Student: The target is the DUF4893 domain-containing protein from Hymenobacter, possibly just one domain of it.

Target sequence: MKTDKLLLGLSLMLLGFNAEAQKTLVNKKQKAAPASDFAVLPYRNSNWEMMGFEKDVKQASLNQDELNKVNLFLVRAAQDNKLKVYKRQYVCVIDQKGDKLVWVNCFCQAYDNEWRTKLFLVDDGGNCYYSFIVNLTTGKYYNLLVNGEA

Starting minibinder: VLIIYIDAEAYIEGDKVKLEADVRVVKPNGEKLTEKELKKGLKKAEKMLEKMKKSVAKEKDKKGEKFRFNLMLVVDNYEQ

Folding the sequences together gives this model.
């Protein structure tokens, strides 16, 4: 049962959120469902520039079919650029033209589970850290940014 | 490796951007931070906060709105 309300204190043993406690130990192996190797974060208007959106985009939702399309674009974009697919975050918006856009942020090492709710940014780290935008309306992707190695 | 959690709110007041932030610097696996590592993490956080302020400053037509940033910033370099 979910602990989003009361069990904050009592789920301490469970993790409190700290399910979370086990998850902060990067060296600890955790069984995760493969289908949960991504997280959908809400769009907040303060993040448009960081993600490469135009100003005045608006939050939108992804249904299952749209998620499947994003996942296919990710595989294709990674193959085109000789990149590997790992964990990723998705943020979905509608732009001023009515196009549905998804920012895709990919990374191989997450260190804990905070990436599921916090925007995950890596300084350097190499080419397993990259991002791009999928336009679900036009069927194209663009704005690929791949981190460098230091 | 340093992990920096930033929880910040910003808004435009007059011609200035005000920003308040909670910043926490840790290492993976609960490793202990040295003072040098803490200062490095805080300096990186400060640069990110300045970027946030500059981004909010571009939203001058939205006076009175609050802008929330909730970030996990990783500095993944090999320097000690």
């Amino acid at each position: 049962m979910k602990t989003d309300k009361l069990l904050l204190g009592l789920s301490l043993m469970l993790l409190g959120f700290n399910a979370e406690a086990q998850k902060t130990l990067v060296n600890k192996k955790q069984k995760a469902a493969p289908a949960s190797d991504f997280a959908v974060l809400p769009y907040r208007n303060s993040n448009w520039e960081m993600m490469g959106f135009e100003k005045d985009v608006k939050q939108a939702s992804l249904n299952q079919d749209e998620l499947n399309k994003v996942n296919l674009f990710l595989v294709r974009a990674a193959q085109d650029n000789k990149l590997k697919v790992y964990k990723r975050q998705y943020v979905c918006v509608i732009d001023q033209k009515g196009d549905k856009l998804v920012w895709v942020n990919c990374f191989c090492q997450a260190y804990d589970n905070e990436w599921r709710t916090k925007l995950f940014l890596v300084d350097d780290g190499g080419n397993c850290y990259y991002s791009f935008i999928v336009n679900l309306t036009t069927g194209k992707y663009y704005n690929l940014l791949v981190n460098g190695e230091a | 490796v340093l992990i920096i959690y930033i929880d910040a709110e910003a808004y435009i007041e007059g011609d200035k951007v005000k920003l308040e932030a909670d910043v926490r610097v840790v290492k993976p696996n609960g490793e202990k931070l040295t003072e040098k590592e803490l200062k490095k993490g805080l300096k990186k956080a400060e640069k990110m906060l300045e970027k946030m302020k500059k981004s909010v400053a571009k939203e001058k037509d939205k006076k009175g709105e609050k802008f929330r940033f909730n970030l996990m910033l990783v500095v993944d370099n090999y320097e000690q």

Tutor: All structures and changes in binding here are computed predictions, not measurements.

Student: What is the verdict on V1→L/M48→F? The binder's V1 rests against target Y111, and its helix residue M48 grazes target M50 and L121.

Tutor: Neutral, by prediction. L1 keeps the Y111 contact and F48 sits more firmly against M50 and L121, but the pose shifts and other contacts go, perhaps cancelling any gain. The starting design remains the parent sequence.

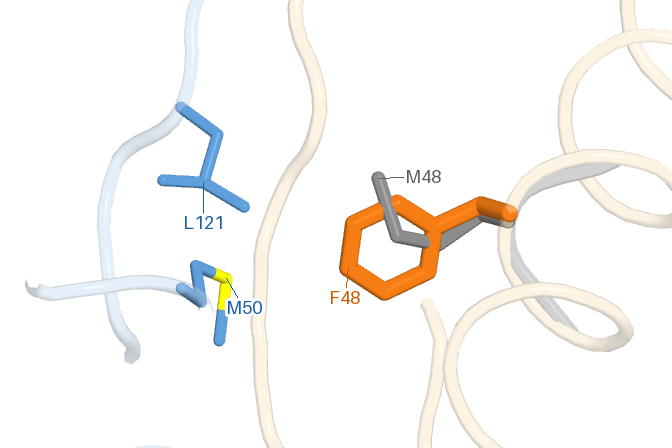
M48→F near target M50 and L121, with the old side chain gray (overlaid on the new pose), the new one orange and target residues blue. Dashes in these pictures mark polar contacts in a single prediction; some don't hold up in repeat predictions, and the text doesn't count them.

Student: Is E59→D/F69→G likely to gain or lose affinity? The binder's E59 hydrogen-bonds to target W48 and pairs with target K55, while its strand residue F69 touches target S46.

Tutor: Likely to lose it, so the candidate is dropped. The shorter D59 gives up both bonds and lies near the like-charged target D56. G69 makes a backbone hydrogen bond to S46, but glycine tends to destabilize strands. Either replacement could be responsible.

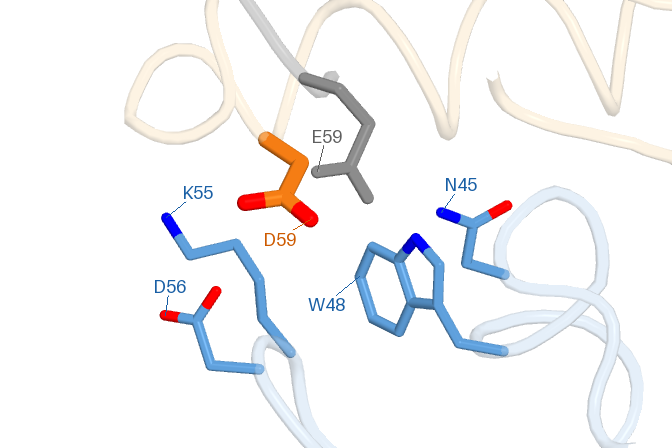
E59→D with target N45, W48, K55 and D56.

Student: Will N29→F/K62→R let the binder engage more strongly? Its loop residue N29 hardly reaches target L25, and its K62 forms a salt bridge with target D56.

Tutor: No, about as strongly in the model, and the parent sequence stays. F29 finds target Y111 while R62 loses the salt bridge, possibly an even trade.

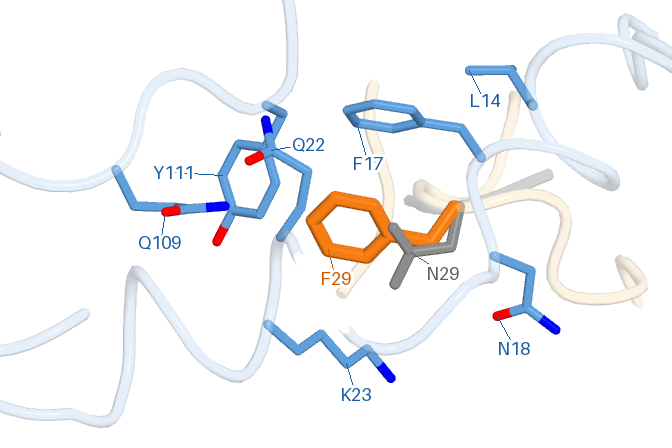
N29→F with target residues including Y111, the old binder overlaid on the new pose.

Student: What about M72→I? The binder's M72 lies against target E114, K118 and F120, and its backbone hydrogen-bonds to target L119 and L121.

Tutor: Predicted to be beneficial, and this becomes the parent sequence. The pose shifts, yet I72 keeps the same partners, so contacts alone don't explain it. Isoleucine branches at its beta carbon and favors strands, which may steady the pairing with the target's strand.

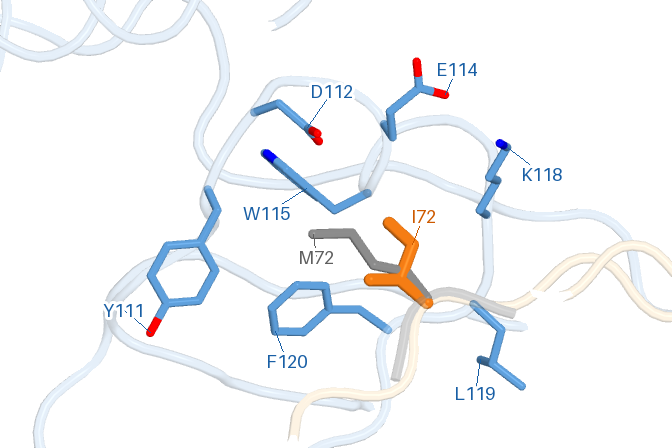
M72→I with target E114, K118, L119 and F120.

Student: How would you assess S55→T? The binder's S55, in the helix, hydrogen-bonds to the backbone of target S46.

Tutor: Predicted affinity holds, so it isn't adopted. T55 touches target W48 and bonds to target E49 instead, apparently exchanging one polar contact for another.

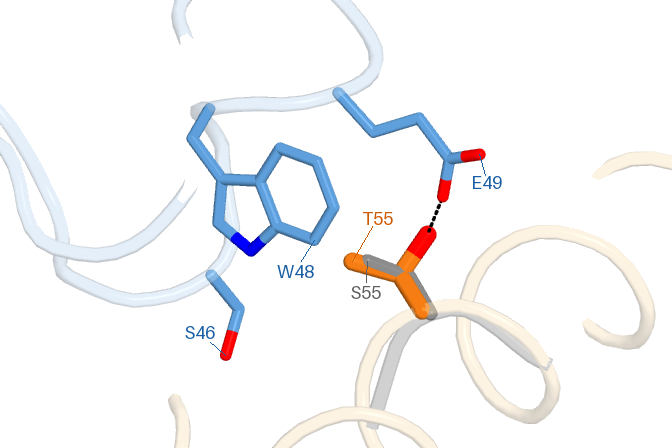
S55→T with target S46, W48 and E49, the old binder overlaid on the new pose.

Student: Would V56→T strengthen binding? The binder's V56 only brushes target S46.

Tutor: No, modelled binding is about the same, and V56 stays. T56 has no steady target contact, suggesting this position contributes little directly.

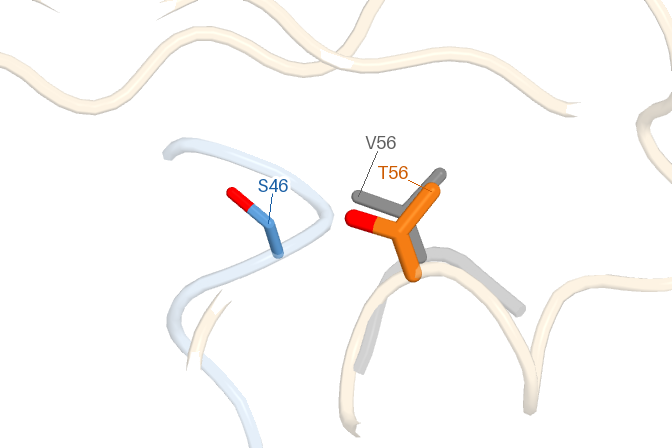
V56→T near target S46.

Student: Your verdict on F67→H/R68→K? On the binder's strand, F67 lies against target N45 and S46, and R68 skims target R44 and N45.

Tutor: Neutral in the prediction, and neither is kept. H67 retains its neighbors and adds a hydrogen bond to S46. K68 makes a backbone hydrogen bond to target N47 but puts its positive charge near R44, which may offset the new bonds.

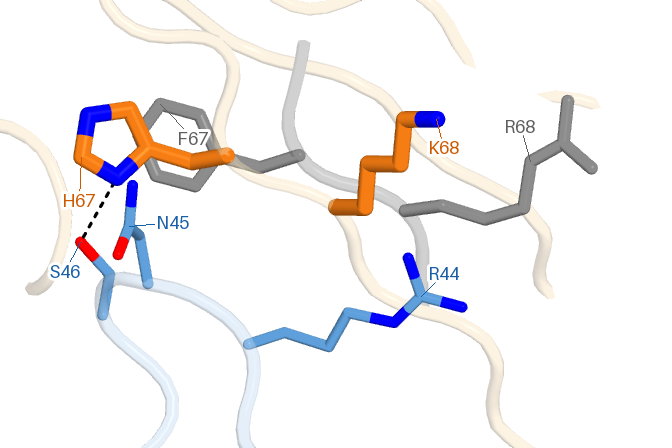
F67→H/R68→K with target R44, N45 and S46.

Student: Does E59→Y gain or lose affinity? The binder's E59 bonds to target W48 and K55 but sits near the negative target D56.

Tutor: Likely neither, so E59 stays. Y59 lies against target N45, W48 and K55 and hydrogen-bonds to the K55 backbone. Those contacts, with less repulsion, seem to make up for the lost salt bridge.

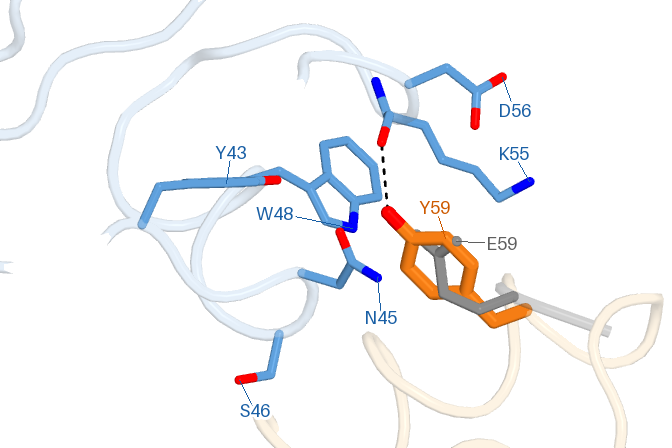
E59→Y with target N45, W48, K55 and D56.

Student: Will Y5→E tighten the interaction? Y5, on the binder's first strand, hydrogen-bonds to target D112 and touches target E114.

Tutor: No, binding is predicted to weaken, and Y5 is retained. E5 loses those contacts and brings a negative charge close to D112. This acidic patch probably repels it.

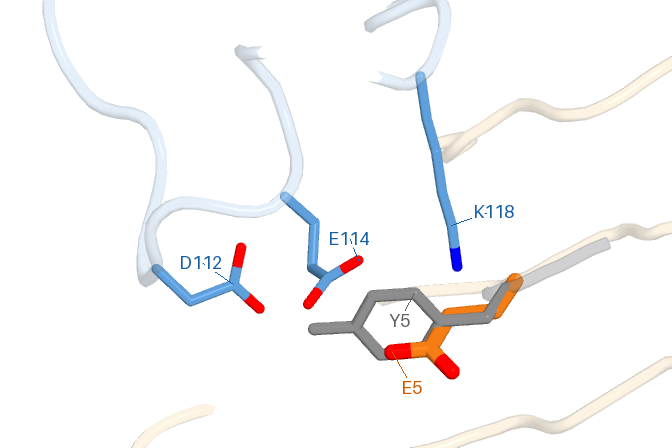
Y5→E with target D112, E114 and K118.

Student: How does L73→M fare? The binder's strand residue L73 nestles against target L121.

Tutor: It is computed to be detrimental and is discarded. The pose shifts and M73 scarcely reaches L121. Flexible methionine presumably makes a looser hydrophobic fit than leucine here.

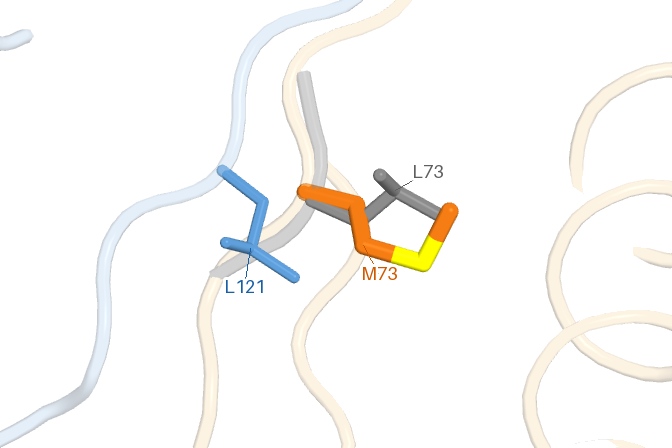
L73→M beside target L121, the old binder overlaid on the new pose.

Student: Is I72→L likely to gain or lose affinity? The binder's I72 contacts target E114, K118 and F120, with backbone bonds to target L119 and L121.

Tutor: Likely to lose a great deal, so I72 stays. L72 has all the same partners, which leaves the size of the drop unexplained. Leucine branches one carbon farther out and may suit both the strand and this surface less well.

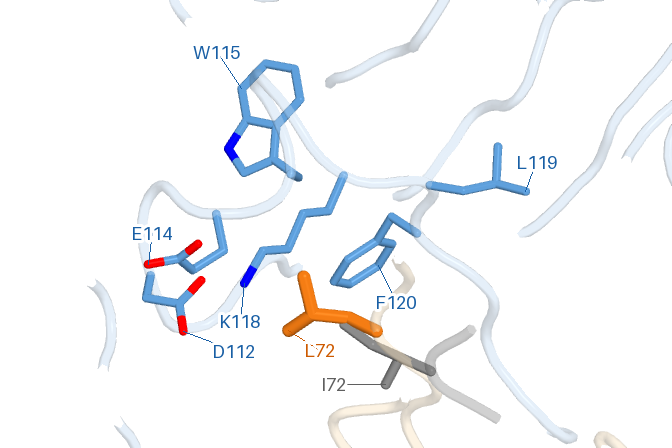
I72→L with target E114, W115, K118 and F120.

Student: Will N70→Y/L71→F give stronger engagement? The binder's N70 touches target K118 and pairs its backbone with target L119, which the binder's L71 also contacts.

Tutor: No, weaker by prediction, and both are dropped. Y70 additionally reaches target R44, and F71 reaches target M50 and L121, so more contact need not help. The rings may crowd the paired strands, though neither can be singled out.

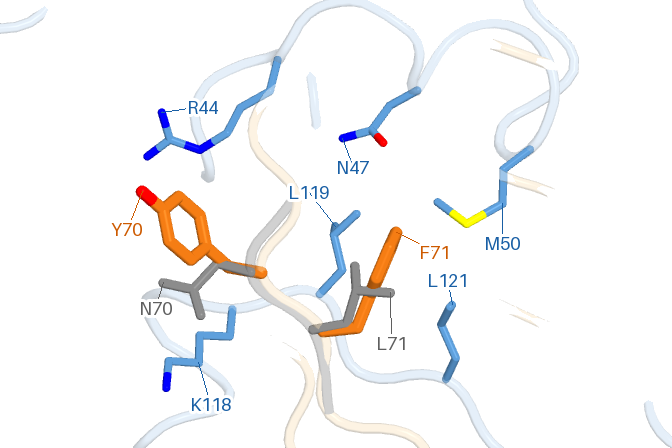
N70→Y/L71→F with target R44, M50, K118, L119 and L121.

Student: And the verdict on K44→N/I72→L? The binder's helix residue K44 forms a salt bridge with target D123, and its I72 sits against target E114, K118 and F120.

Tutor: Strongly detrimental in the model, so the parent sequence stands. N44 loses the salt bridge, while L72 keeps its neighbors. Since I72→L alone gives a large predicted loss, this says little about the bridge's worth.

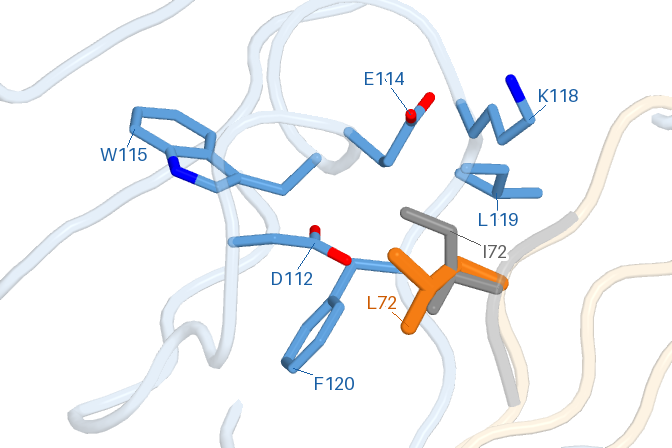
I72→L with target E114, K118 and F120, the old binder overlaid on the new pose.

Student: How would you assess I72→W, at that same binder position beside target F120?

Tutor: A large loss of affinity is expected, and it is rejected. W72 keeps the backbone bonds and spreads over target A110, D112, E114, W115 and F120, leaving K118. Its bulk and lack of beta branching probably outweigh the wider reach.

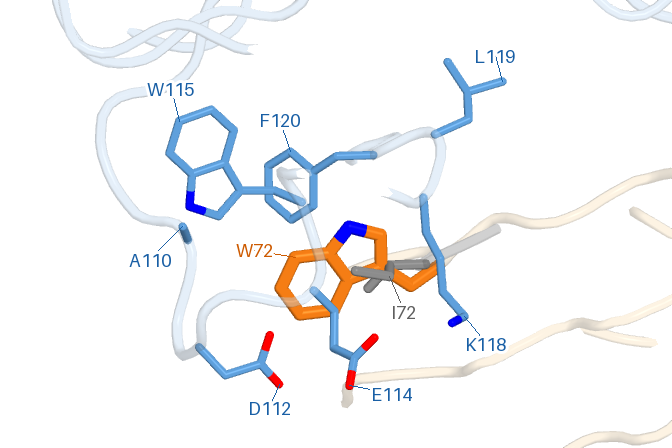
I72→W with target A110, D112, E114, W115 and F120.

Student: Will N70→R/I72→R improve engagement? Both binder residues touch target K118 and pair with the target's strand.

Tutor: No, predicted binding is far weaker, and neither is kept. The model finds no reliable placement for the binder, so there are no contacts to interpret. Added positive charge near K118 and lost hydrophobic contact with target F120 are plausible causes.

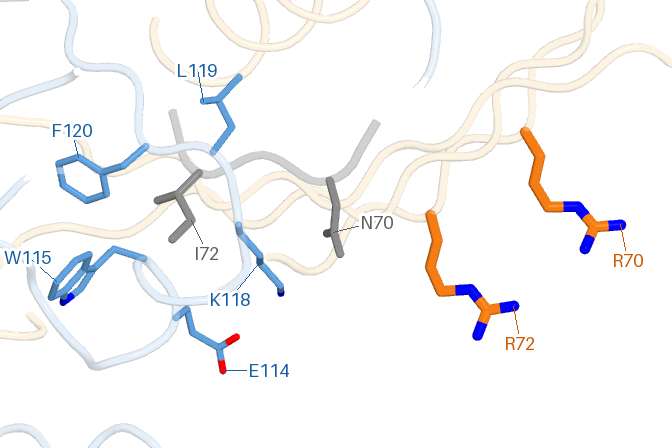
N70→R/I72→R laid onto the parent sequence's pose, with target E114, K118 and F120.

Student: What is the verdict on N77→H? The binder's loop residue N77 lightly brushes target D124.

Tutor: Predicted neutral, so N77 stays. H77 is just as marginal, probably too peripheral to matter.

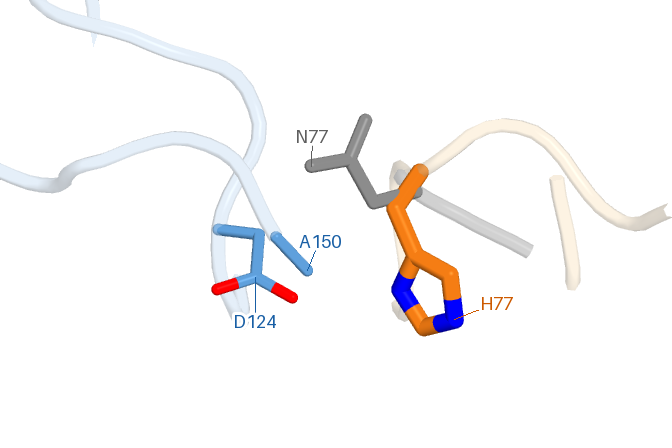
N77→H with target D124 and A150, the old binder overlaid on the new pose.

Student: Does M48→F alone gain or lose affinity? The binder's M48 makes only slight contact with target M50 and L121.

Tutor: Likely neither, and it isn't carried forward. F48 again meets both more fully, but the backbone bond between binder N70 and target L119 disappears, perhaps offsetting that.

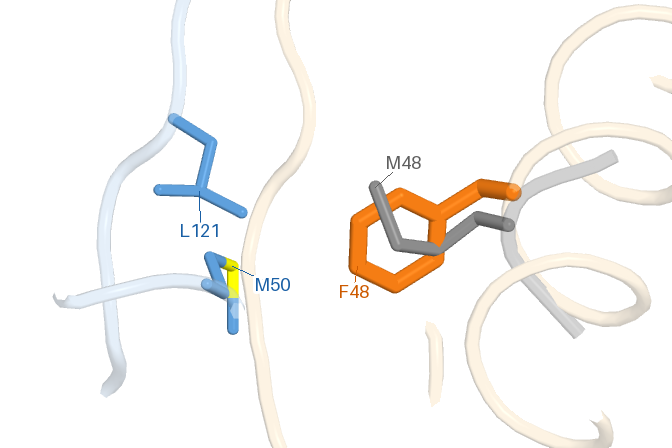
M48→F with target M50 and L121.

Student: Will K58→Q make binding stronger? The binder's helix residue K58 leans on target W48 and forms a salt bridge with target E49.

Tutor: No, about as strong in the prediction, so K58 remains. Q58 still touches W48 and hydrogen-bonds to E49, suggesting a long polar side chain suffices without the charge.

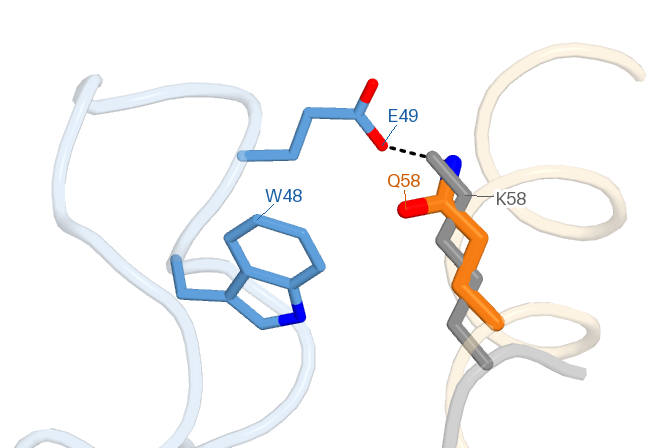
K58→Q with target W48 and E49.

Student: Your verdict on F69→L/D76→I? The binder's F69 now touches target N47, while its loop residue D76 contacts target G125 and makes a backbone bond with target D123.

Tutor: Beneficial, by prediction, and it becomes the parent sequence. L69 only skims target S46, N47, M50 and L119. I76 gives up its old contacts and settles against target V122 and Y129. Covering that hydrophobic patch and removing an acid near D123 could both help, but the credit belongs to the pair.

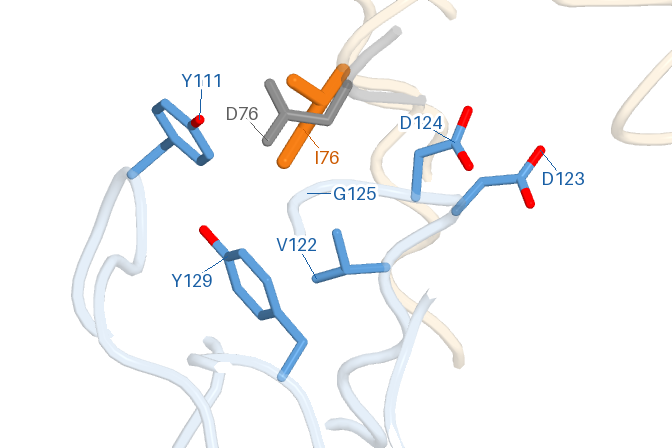
D76→I with target V122, D123, G125 and Y129.

Student: Which design is best overall?

Tutor: The one carrying F69→L/M72→I/D76→I. It has a confidently modelled interface and is predicted to bind far better than the start.

Final sequence: VLIIYIDAEAYIEGDKVKLEADVRVVKPNGEKLTEKELKKGLKKAEKMLEKMKKSVAKEKDKKGEKFRLNLILVVINYEQ

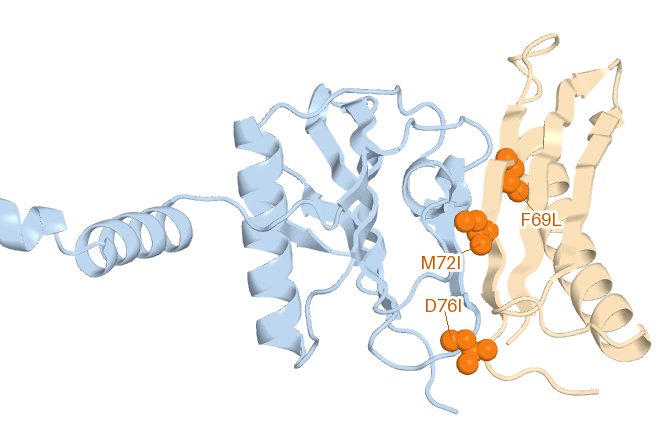
The final complex, with the target pale blue, the binder pale orange and side chains that differ from the start as orange spheres.

Student: So what does this target want from a binder?

Tutor: The predictions favor a binder strand, residues 70 to 74, pairing backbone to backbone with target L119, L121 and D123. Position 72, beside target F120, is the most sensitive: isoleucine does best, ahead of methionine, while leucine and tryptophan do far worse. They also favor leucine at 73 against target L121, tyrosine at 5 bonding to target D112, and leucine at 69 together with isoleucine at 76, which covers target V122 and Y129.

Binder positions 55, 58 and 59, facing target W48, E49 and K55, accept other hydrogen-bonding side chains, and extra bulk at 48 brings no predicted gain. The models argue against an acid at 5, rings at both 70 and 71, arginines at both 70 and 72, and aspartate at 59 combined with glycine at 69.